A helical phenylalanine, set between a proline and a leucine on the protein surface, marks the site where a nanobody is modelled on the target, an SCP2 domain-containing protein from unclassified Acidobacteriota. Neighbouring strands add further aromatic side chains and a lysine. All structures and binding outcomes described here are computed, and none is measured.

Target sequence: MEAIFKGLCKRFNKGNVKAERTYYFSLGDDEKWVVKLTKEKCTVKKGKTEDADCFFKGSGEMFLEVWNGRHQLGPADFLTGSVKSNNPMLLKDFVAAFRKDKA

Starting nanobody sequence: QVQLVESGGGLVQAGGSLRLSCAASGFTAGVILFAWFRRAPGKEREFVAYIFVNVGYAEYTDSVKGRFTISRDHAKNTVSLQMNSLRPEDTAVYYCAKVDVSIDTEYIYWGQGTRVTVSA

The two are predicted to dock like this:
């Protein structure tokens, strides 16, 4: 988790984001990350926020499956509570905003 | 208290249409996810559709894709399920569920159900 978030902004595709977006990822007790995206800027910090446009709460393992494209979020994830989010479309936009060319 | 009231059920011939409504009362500050479930006679409750009300993102179980449409009326705090091309296998009691989600909490509220009968 930490390695992905600390390297995240190096992968940011400028211009892919239409508006300012704040994302909050709660992936475990010590795995809380705030990512802010604009058209030109990406910032990442460890910590909590109450003012995110989009939040993701779930296990680190679930985040990795979604990040790597091995799992598509669907009804079972949200209705069982294994993933909590306010906006699945913004989560898709987040994953799409970054290069995955090392894979 | 949050209360969910389903309406719009009834008897319809195969190939017909019905529109179910779910009216919610009570205030919530979090993310609002509405879902429809159904229970056919002798079977377990199954998922039909859900919608993230604030963004309009919806998904459906495979057996109803292209026939059912979940929609919202944000001003009235209601969610509807438009059911077209109904088949006898759609016969069930349909339940509305409202899931209020914040980062740290989740509350689930269930309606009492409305009966849909589709005759051959």
């Amino acid at each position: 988790m930490e390695a992905i978030f600390k390297g995240l902004c190096k992968r940011f595709n400028k211009g892919n984001v239409k508006a300012e977006r704040t994302y909050y990822f709660s992936l475990g007790d010590d795995e809380k990350w705030v990512v802010k995206l604009t058209k030109e800027k990406c910032t990442v910090k460890k910590g909590k926020t109450e003012d995110a446009d989009c939040f993701f709460k779930g296990s680190g393992e679930m985040f990795l499956e979604v990040w790597n494209g091995r799992h598509q979020l669907g009804p079972a994830d949200f209705l069982t509570g294994s993933v909590k989010s306010n906006n699945p479309m913004l989560l898709k936009d987040f994953v799409a905003a970054f290069r995955k060319d090392k894979a | 208290q949050v209360q969910l009231v389903e309406s719009g059920g009834g008897l319809v011939q195969a190939g017909g249409s019905l529109r179910l409504s779910c009216a919610a009362s009570g205030f919530t500050a979090g993310v609002i996810l509405f879902a429809w479930f159904r229970r056919a006679p002798g079977k377990e409750r199954e998922f039909v559709a859900y919608i993230f009300v604030n963004v309009g993102y919806a998904e459906y179980t495979d057996s109803v894709k292209g026939r059912f449409t979940i929609s919202r009326d944000h001003a009235k705090n209601t969610v509807s399920l438009q059911m077209n091309s109904l088949r006898p296998e759609d016969t069930a009691v349909y339940y509305c569920a409202k899931v209020d989600v914040s980062i740290d909490t989740e509350y689930i509220y269930w309606g009492q159900g409305t009966r849909v009968t589709v005759s051959a």

Numbering runs sequentially along each chain and follows no antibody scheme. Every substitution is made in the nanobody, on the best design so far, called the template.

## Variant 1: E59I

E59I replaces a CDR2 glutamate that grazes target Leu73 and Pro75. The variant ranks far lower than the starting design. No reliable complex emerges, and such marginal contacts do not explain the loss, although an exposed edge position may suit a polar side chain better.

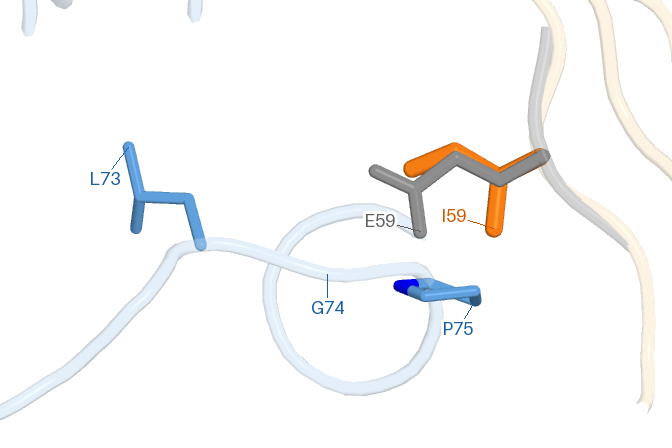
E59I laid onto the earlier pose near target Leu73 and Pro75, with the old side chain gray, the new one orange and target residues blue. In every panel, a dashed line is a polar contact in that particular model; a bond that most other predictions lack is treated as absent in the text.

## Variant 2: F52Y+I103V

F52Y+I103V alters CDR2 Phe52, which rests on target Phe78 and Pro88, and CDR3 Ile103, which lies against target Tyr24 and Phe55 and makes a backbone hydrogen bond to Lys57. The result is a large predicted loss, with no dependable binding geometry. The added hydroxyl, the shortened aliphatic side chain or both could be responsible.

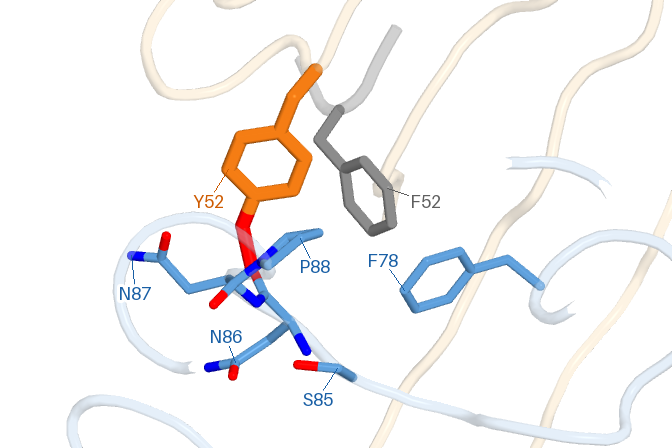
F52Y beside target Phe78, Asn86 and Pro88.

## Variant 3: I103V+I108R

I103V+I108R again shortens Ile103, next to target Tyr24, Phe55 and Lys57, and also replaces CDR3 Ile108, which has no persistent target contact. This variant ranks higher and becomes the template.

Val103 gives up the old contacts for a backbone hydrogen bond to target Lys84, and binder Asp100 gains one to the same lysine. Binder Ile32 now meets target Phe55 and Lys84, while Val31 leaves target Phe55 and Asn86 and Val101 leaves Lys84. The gain may come from this resettling of the loops, but neither substitution can be credited alone.

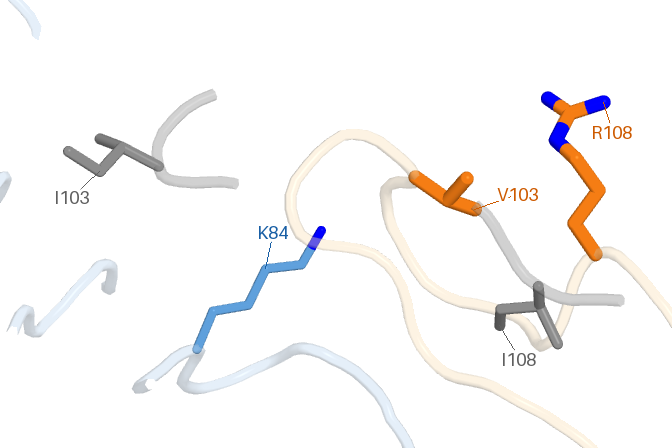
I103V+I108R with target Lys84, the old binder laid onto the new pose.

## Variant 4: Y50R

In CDR2, Y50R exchanges a tyrosine that covers target Pro75, Phe78 and Leu79. A large predicted loss follows, and the nanobody cannot be placed with confidence. Arginine probably suits this nonpolar helical patch poorly, since its charge would be partly shielded from water without a partner.

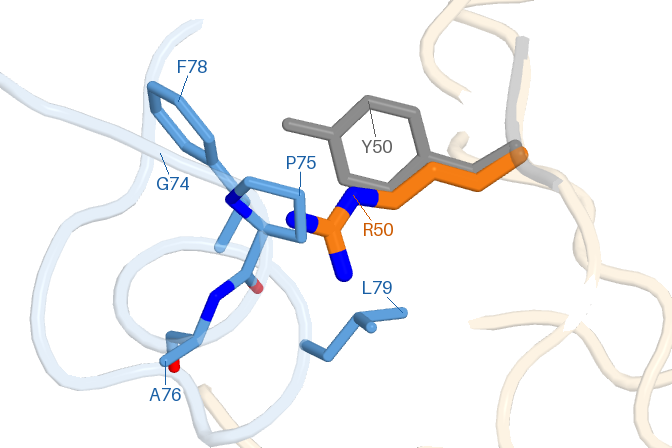
Y50R laid onto the earlier pose, facing target Pro75, Phe78 and Leu79.

## Variant 5: D104Q+Y107F

D104Q+Y107F changes CDR3 Asp104, which makes no lasting target contact, and Tyr107, which brushes target Leu79. The pair ranks far lower and yields no reliable complex. Direct contacts do not account for this; the lost carboxylate or hydroxyl might help hold CDR3 in shape.

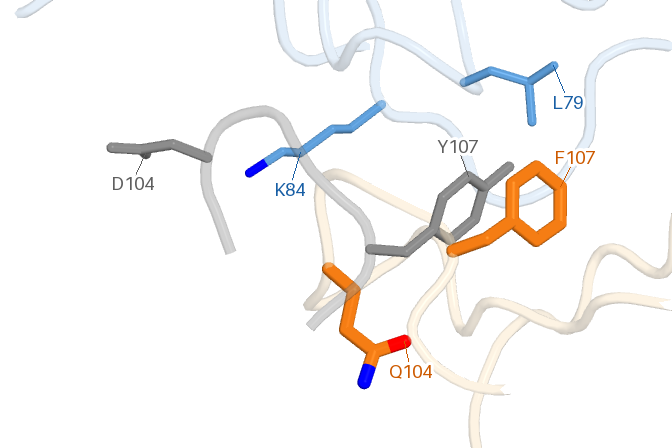
D104Q+Y107F with target Leu79 and Lys84.

## Variant 6: F52Y

F52Y, now alone, adds a hydroxyl to the binder ring seated against target Phe78 and Pro88. The predicted loss is large, and the binding geometry becomes uncertain. The ring tip likely has too little room, or no suitable partner, for a polar group. This substitution could therefore suffice to explain variant 2.

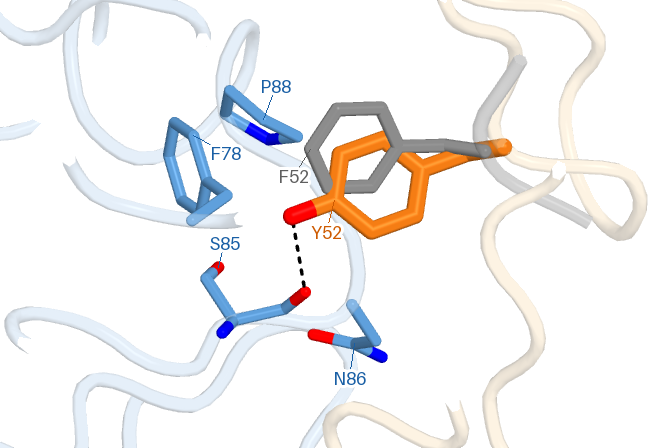
F52Y among target Phe78, Ser85, Asn86 and Pro88.

## Variant 7: L33H

L33H puts an imidazole in place of a CDR1 leucine in light contact with target Phe78 and Leu79. The variant falls far below the template in rank, with no trustworthy pose. A rigid polar ring is plausibly a poor neighbour for these hydrophobic residues, even where direct contact is slight.

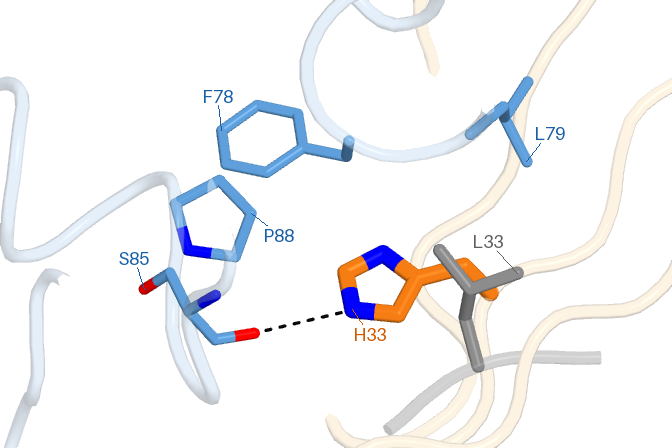
L33H near target Phe78 and Leu79.

## Variant 8: A35S+S102N

A35S+S102N modifies CDR1 Ala35, just within reach of target Leu79, and CDR3 Ser102, which skims target Lys84. Together they give a large predicted loss and no well-defined complex. A hydroxyl beside the target leucine may be costly to bury, or asparagine may disturb CDR3; the effects cannot be separated.

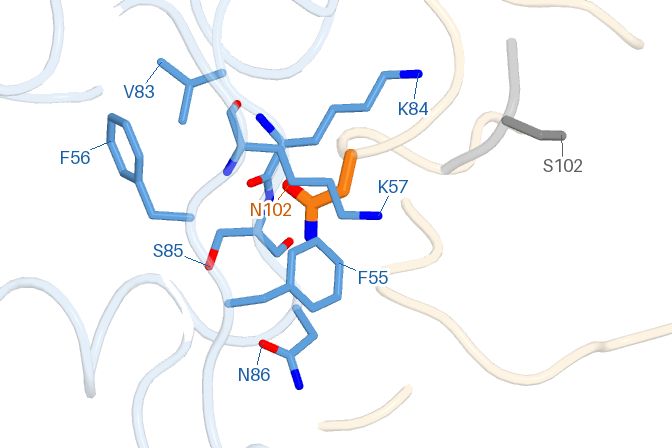
S102N laid onto the earlier pose near target Phe55, Lys57 and Lys84.

## Variant 9: Y50F

Y50F removes the hydroxyl from binder Tyr50, which lies across target Pro75, Phe78 and Leu79. The variant ranks lower. Phe50 retains target Pro75 and Leu79 but loses Phe78, suggesting that in this template the hydroxyl extends or orients the side chain toward that ring.

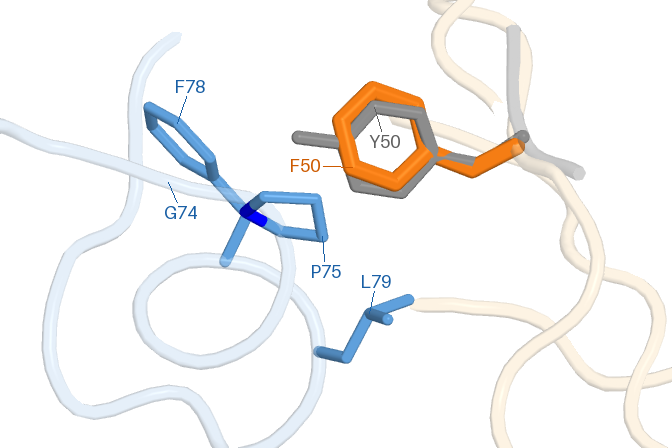
Y50F against target Pro75, Phe78 and Leu79.

## Variant 10: L33I

L33I moves the branch point of binder Leu33, at the fringe of target Phe78 and Leu79. It brings a predicted gain and is carried into the template.

Ile33 touches the same residues just as lightly. Elsewhere, binder Phe52 gains target Asn86, while Ile32 loses target Phe55 and Lys84 and Val101 loses target Lys57. The contacts offer no clear explanation, though a β-branched residue may steady the local backbone while keeping the position nonpolar.

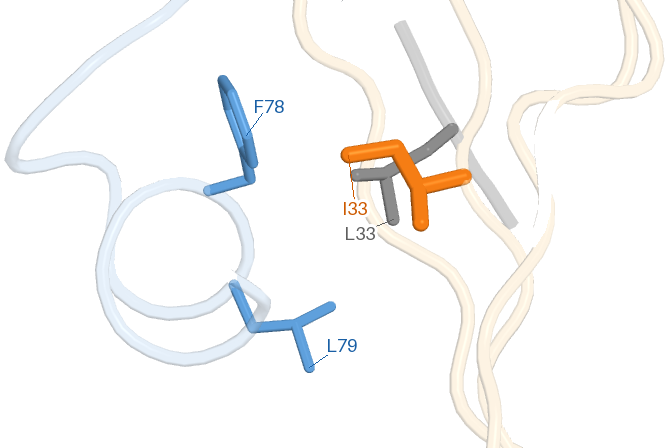
L33I next to target Phe78 and Leu79.

## Variant 11: I33R+A35V

I33R+A35V enlarges binder Ile33, which borders target Phe78 and Leu79, and Ala35, which now sits against that leucine. The variant ranks far lower and has no credible pose. Charge beside the hydrophobic helix is a likely cause, in keeping with L33H, but crowding by valine is also possible.

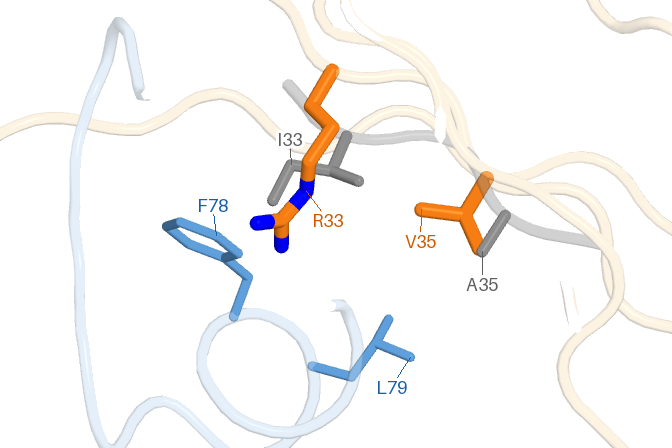
I33R+A35V facing target Phe78 and Leu79.

## Variant 12: E106F

E106F substitutes an aromatic ring for a CDR3 glutamate that only grazes target Thr80. The predicted gain is large, and the variant becomes the template.

Phe106 lies over target Leu79, Thr80 and Gly81 at the end of the helix. Binder Val103 trades its backbone hydrogen bond to target Lys84 for packing against Tyr24, Phe55 and Lys57, while binder Val101 loses target Phe55. The ring probably buries nonpolar surface that a carboxylate could not cover favorably, and lets CDR3 engage helix and strands together.

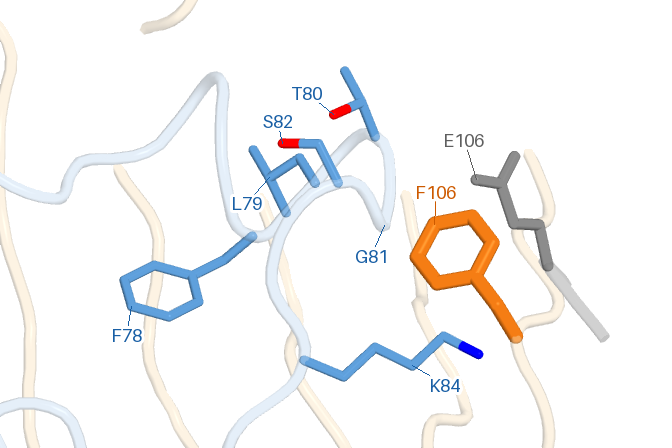
E106F with target Leu79, Thr80 and Gly81.

## Variant 13: F52N

F52N places a small amide where binder Phe52 meets target Phe78, Asn86 and Pro88. It ranks far lower, and no reliable complex is obtained. Asparagine presumably cannot reproduce the broad nonpolar face that phenylalanine offers to the target's aromatic and proline rings.

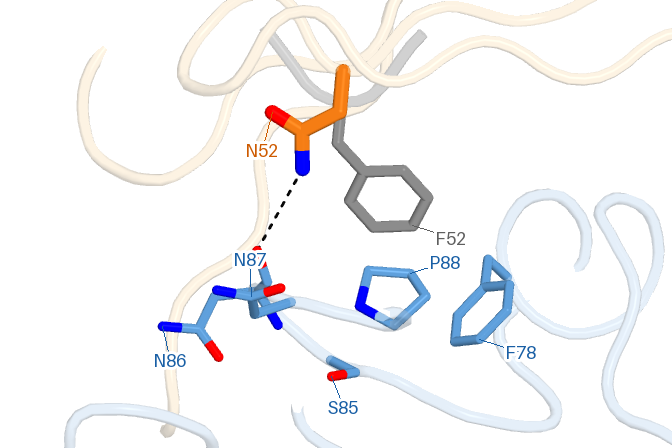
F52N near target Phe78, Asn86 and Pro88.

## Variant 14: F52L

F52L swaps the same ring, in contact with target Phe78, Asn86 and Pro88, for an aliphatic side chain. The outcome is a large predicted loss. Leu52 keeps only target Pro88; binder Tyr50 also loses target Phe78 and Leu79, and Val31 loses target Phe55. Hydrophobicity alone appears insufficient, and the flat ring may help seat the surrounding interface.

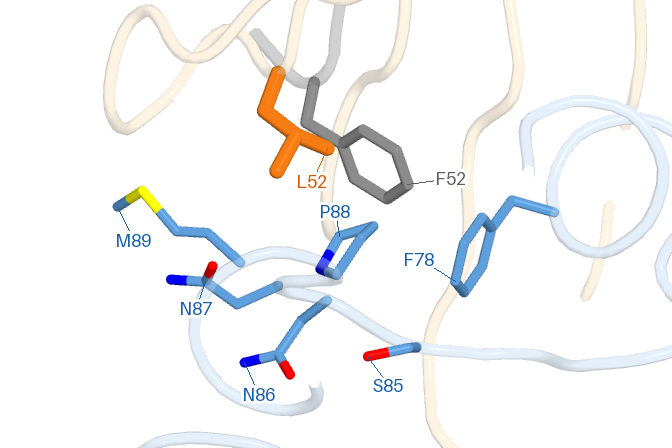
F52L among target Phe78, Asn86, Pro88 and Met89.

## Variant 15: S102E

S102E introduces a negative charge at binder Ser102, which lightly touches target Phe55 and Lys84. The rank is essentially unchanged, and the template is kept. Glu102 remains peripheral, which may explain the tolerance. Binder Asp104 gains a salt bridge to target Lys57 and Tyr50 reaches target Gly74, without net predicted benefit.

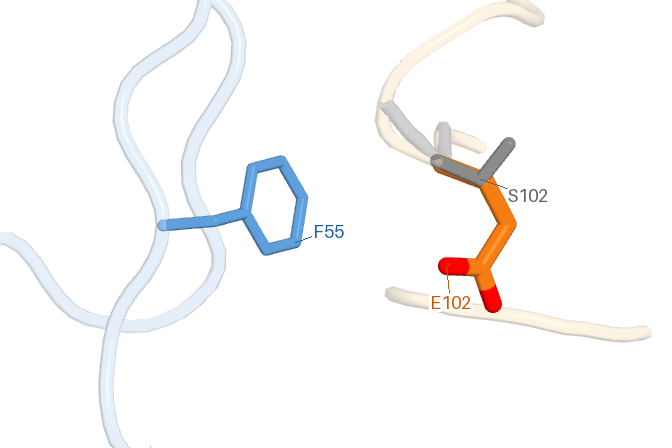
S102E beside target Phe55.

## Variant 16: F52S+T105D

F52S+T105D removes the binder ring from target Phe78, Asn86 and Pro88 and replaces CDR3 Thr105, which brushes target Lys84. A large predicted loss results, leaving the pose undetermined. The other substitutions at position 52 point to the missing ring, although the aspartate may contribute.

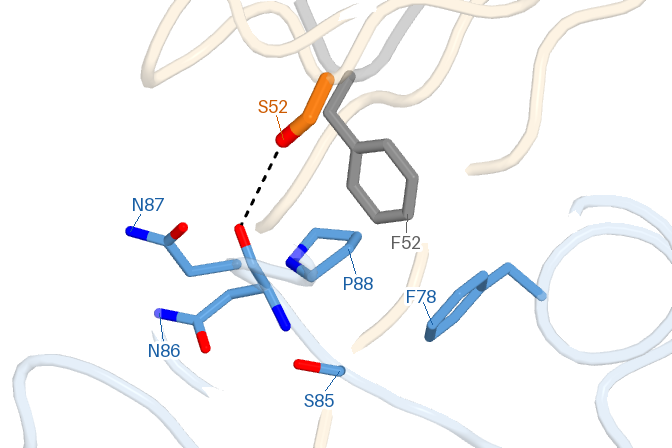
F52S with target Phe78, Asn86 and Pro88.

## Variant 17: Y50L+V103T

Y50L+V103T changes binder Tyr50, on target Pro75, Phe78 and Leu79, and Val103, on target Tyr24, Phe55 and Lys57. The variant ranks about level with the template and is not carried forward.

Leu50 keeps target Pro75 and Leu79 but loses Phe78. Thr103 stays against target Tyr24 and Phe55 and makes a backbone hydrogen bond to Lys57. Binder Asp104 forms a salt bridge with that lysine, and binder Glu59 meets target Pro75. These additions may offset a cost like that of Y50F, or leucine may simply be tolerated.

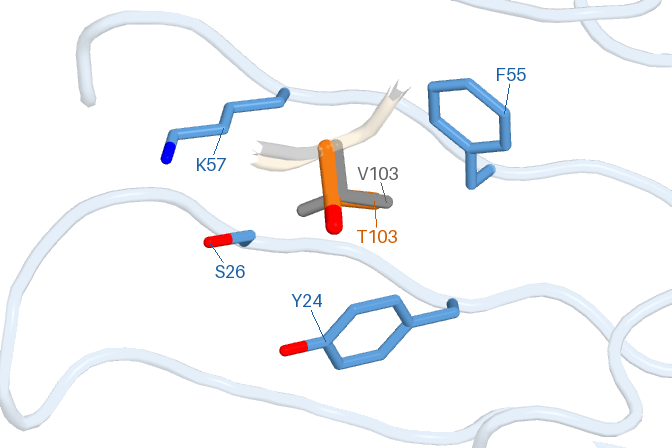
V103T near target Tyr24, Ser26, Phe55 and Lys57.

## Final design and target preferences

The best design is variant 12, which carries L33I+I103V+E106F+I108R, ranks far higher than the start and has a confidently predicted interface.

Final nanobody sequence: QVQLVESGGGLVQAGGSLRLSCAASGFTAGVIIFAWFRRAPGKEREFVAYIFVNVGYAEYTDSVKGRFTISRDHAKNTVSLQMNSLRPEDTAVYYCAKVDVSVDTFYRYWGQGTRVTVSA

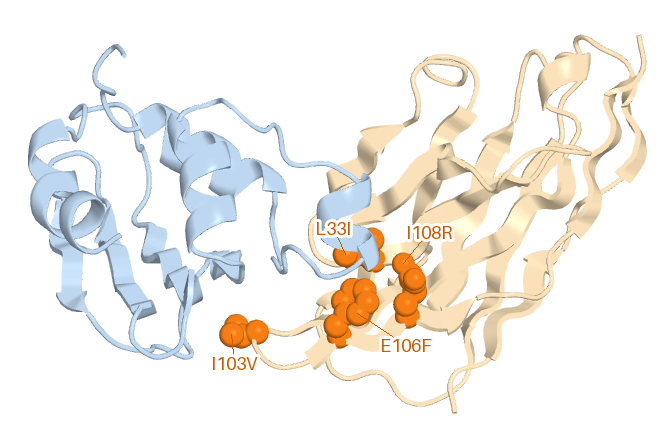
The final complex, with the target pale blue, the binder pale orange and side chains that differ from the start as orange spheres.

The predictions favor a largely nonpolar enclosure around target Pro75, Phe78 and Leu79. Binder Ala35, Phe37, Phe47, Tyr50, Val99 and Phe106 surround target Leu79, and binder Arg108 hydrogen-bonds to its backbone. The clearest single gain comes from phenylalanine at position 106. Position 33 favors isoleucine over leucine, and position 50 favors tyrosine over phenylalanine, with leucine tolerated alongside V103T.

Binder position 52 appears to need phenylalanine to span target Phe78, Asn86 and Pro88, since every variant that replaces it ranks far lower. Nearby, binder Val55 meets target Asn87, and Tyr57 covers target Pro88 and Met89 and hydrogen-bonds to Lys92, though neither position is varied. Target Tyr24, Phe55 and Lys57 accept a small β-branched residue at binder position 103, while variants that add a salt bridge to Lys57 show no net gain.

The predictions argue against arginine at position 50, polar or charged residues at 33 and isoleucine at 59. They also call for caution at CDR3 positions 104 and 107, where a paired change gives a large predicted loss despite little contact with the target.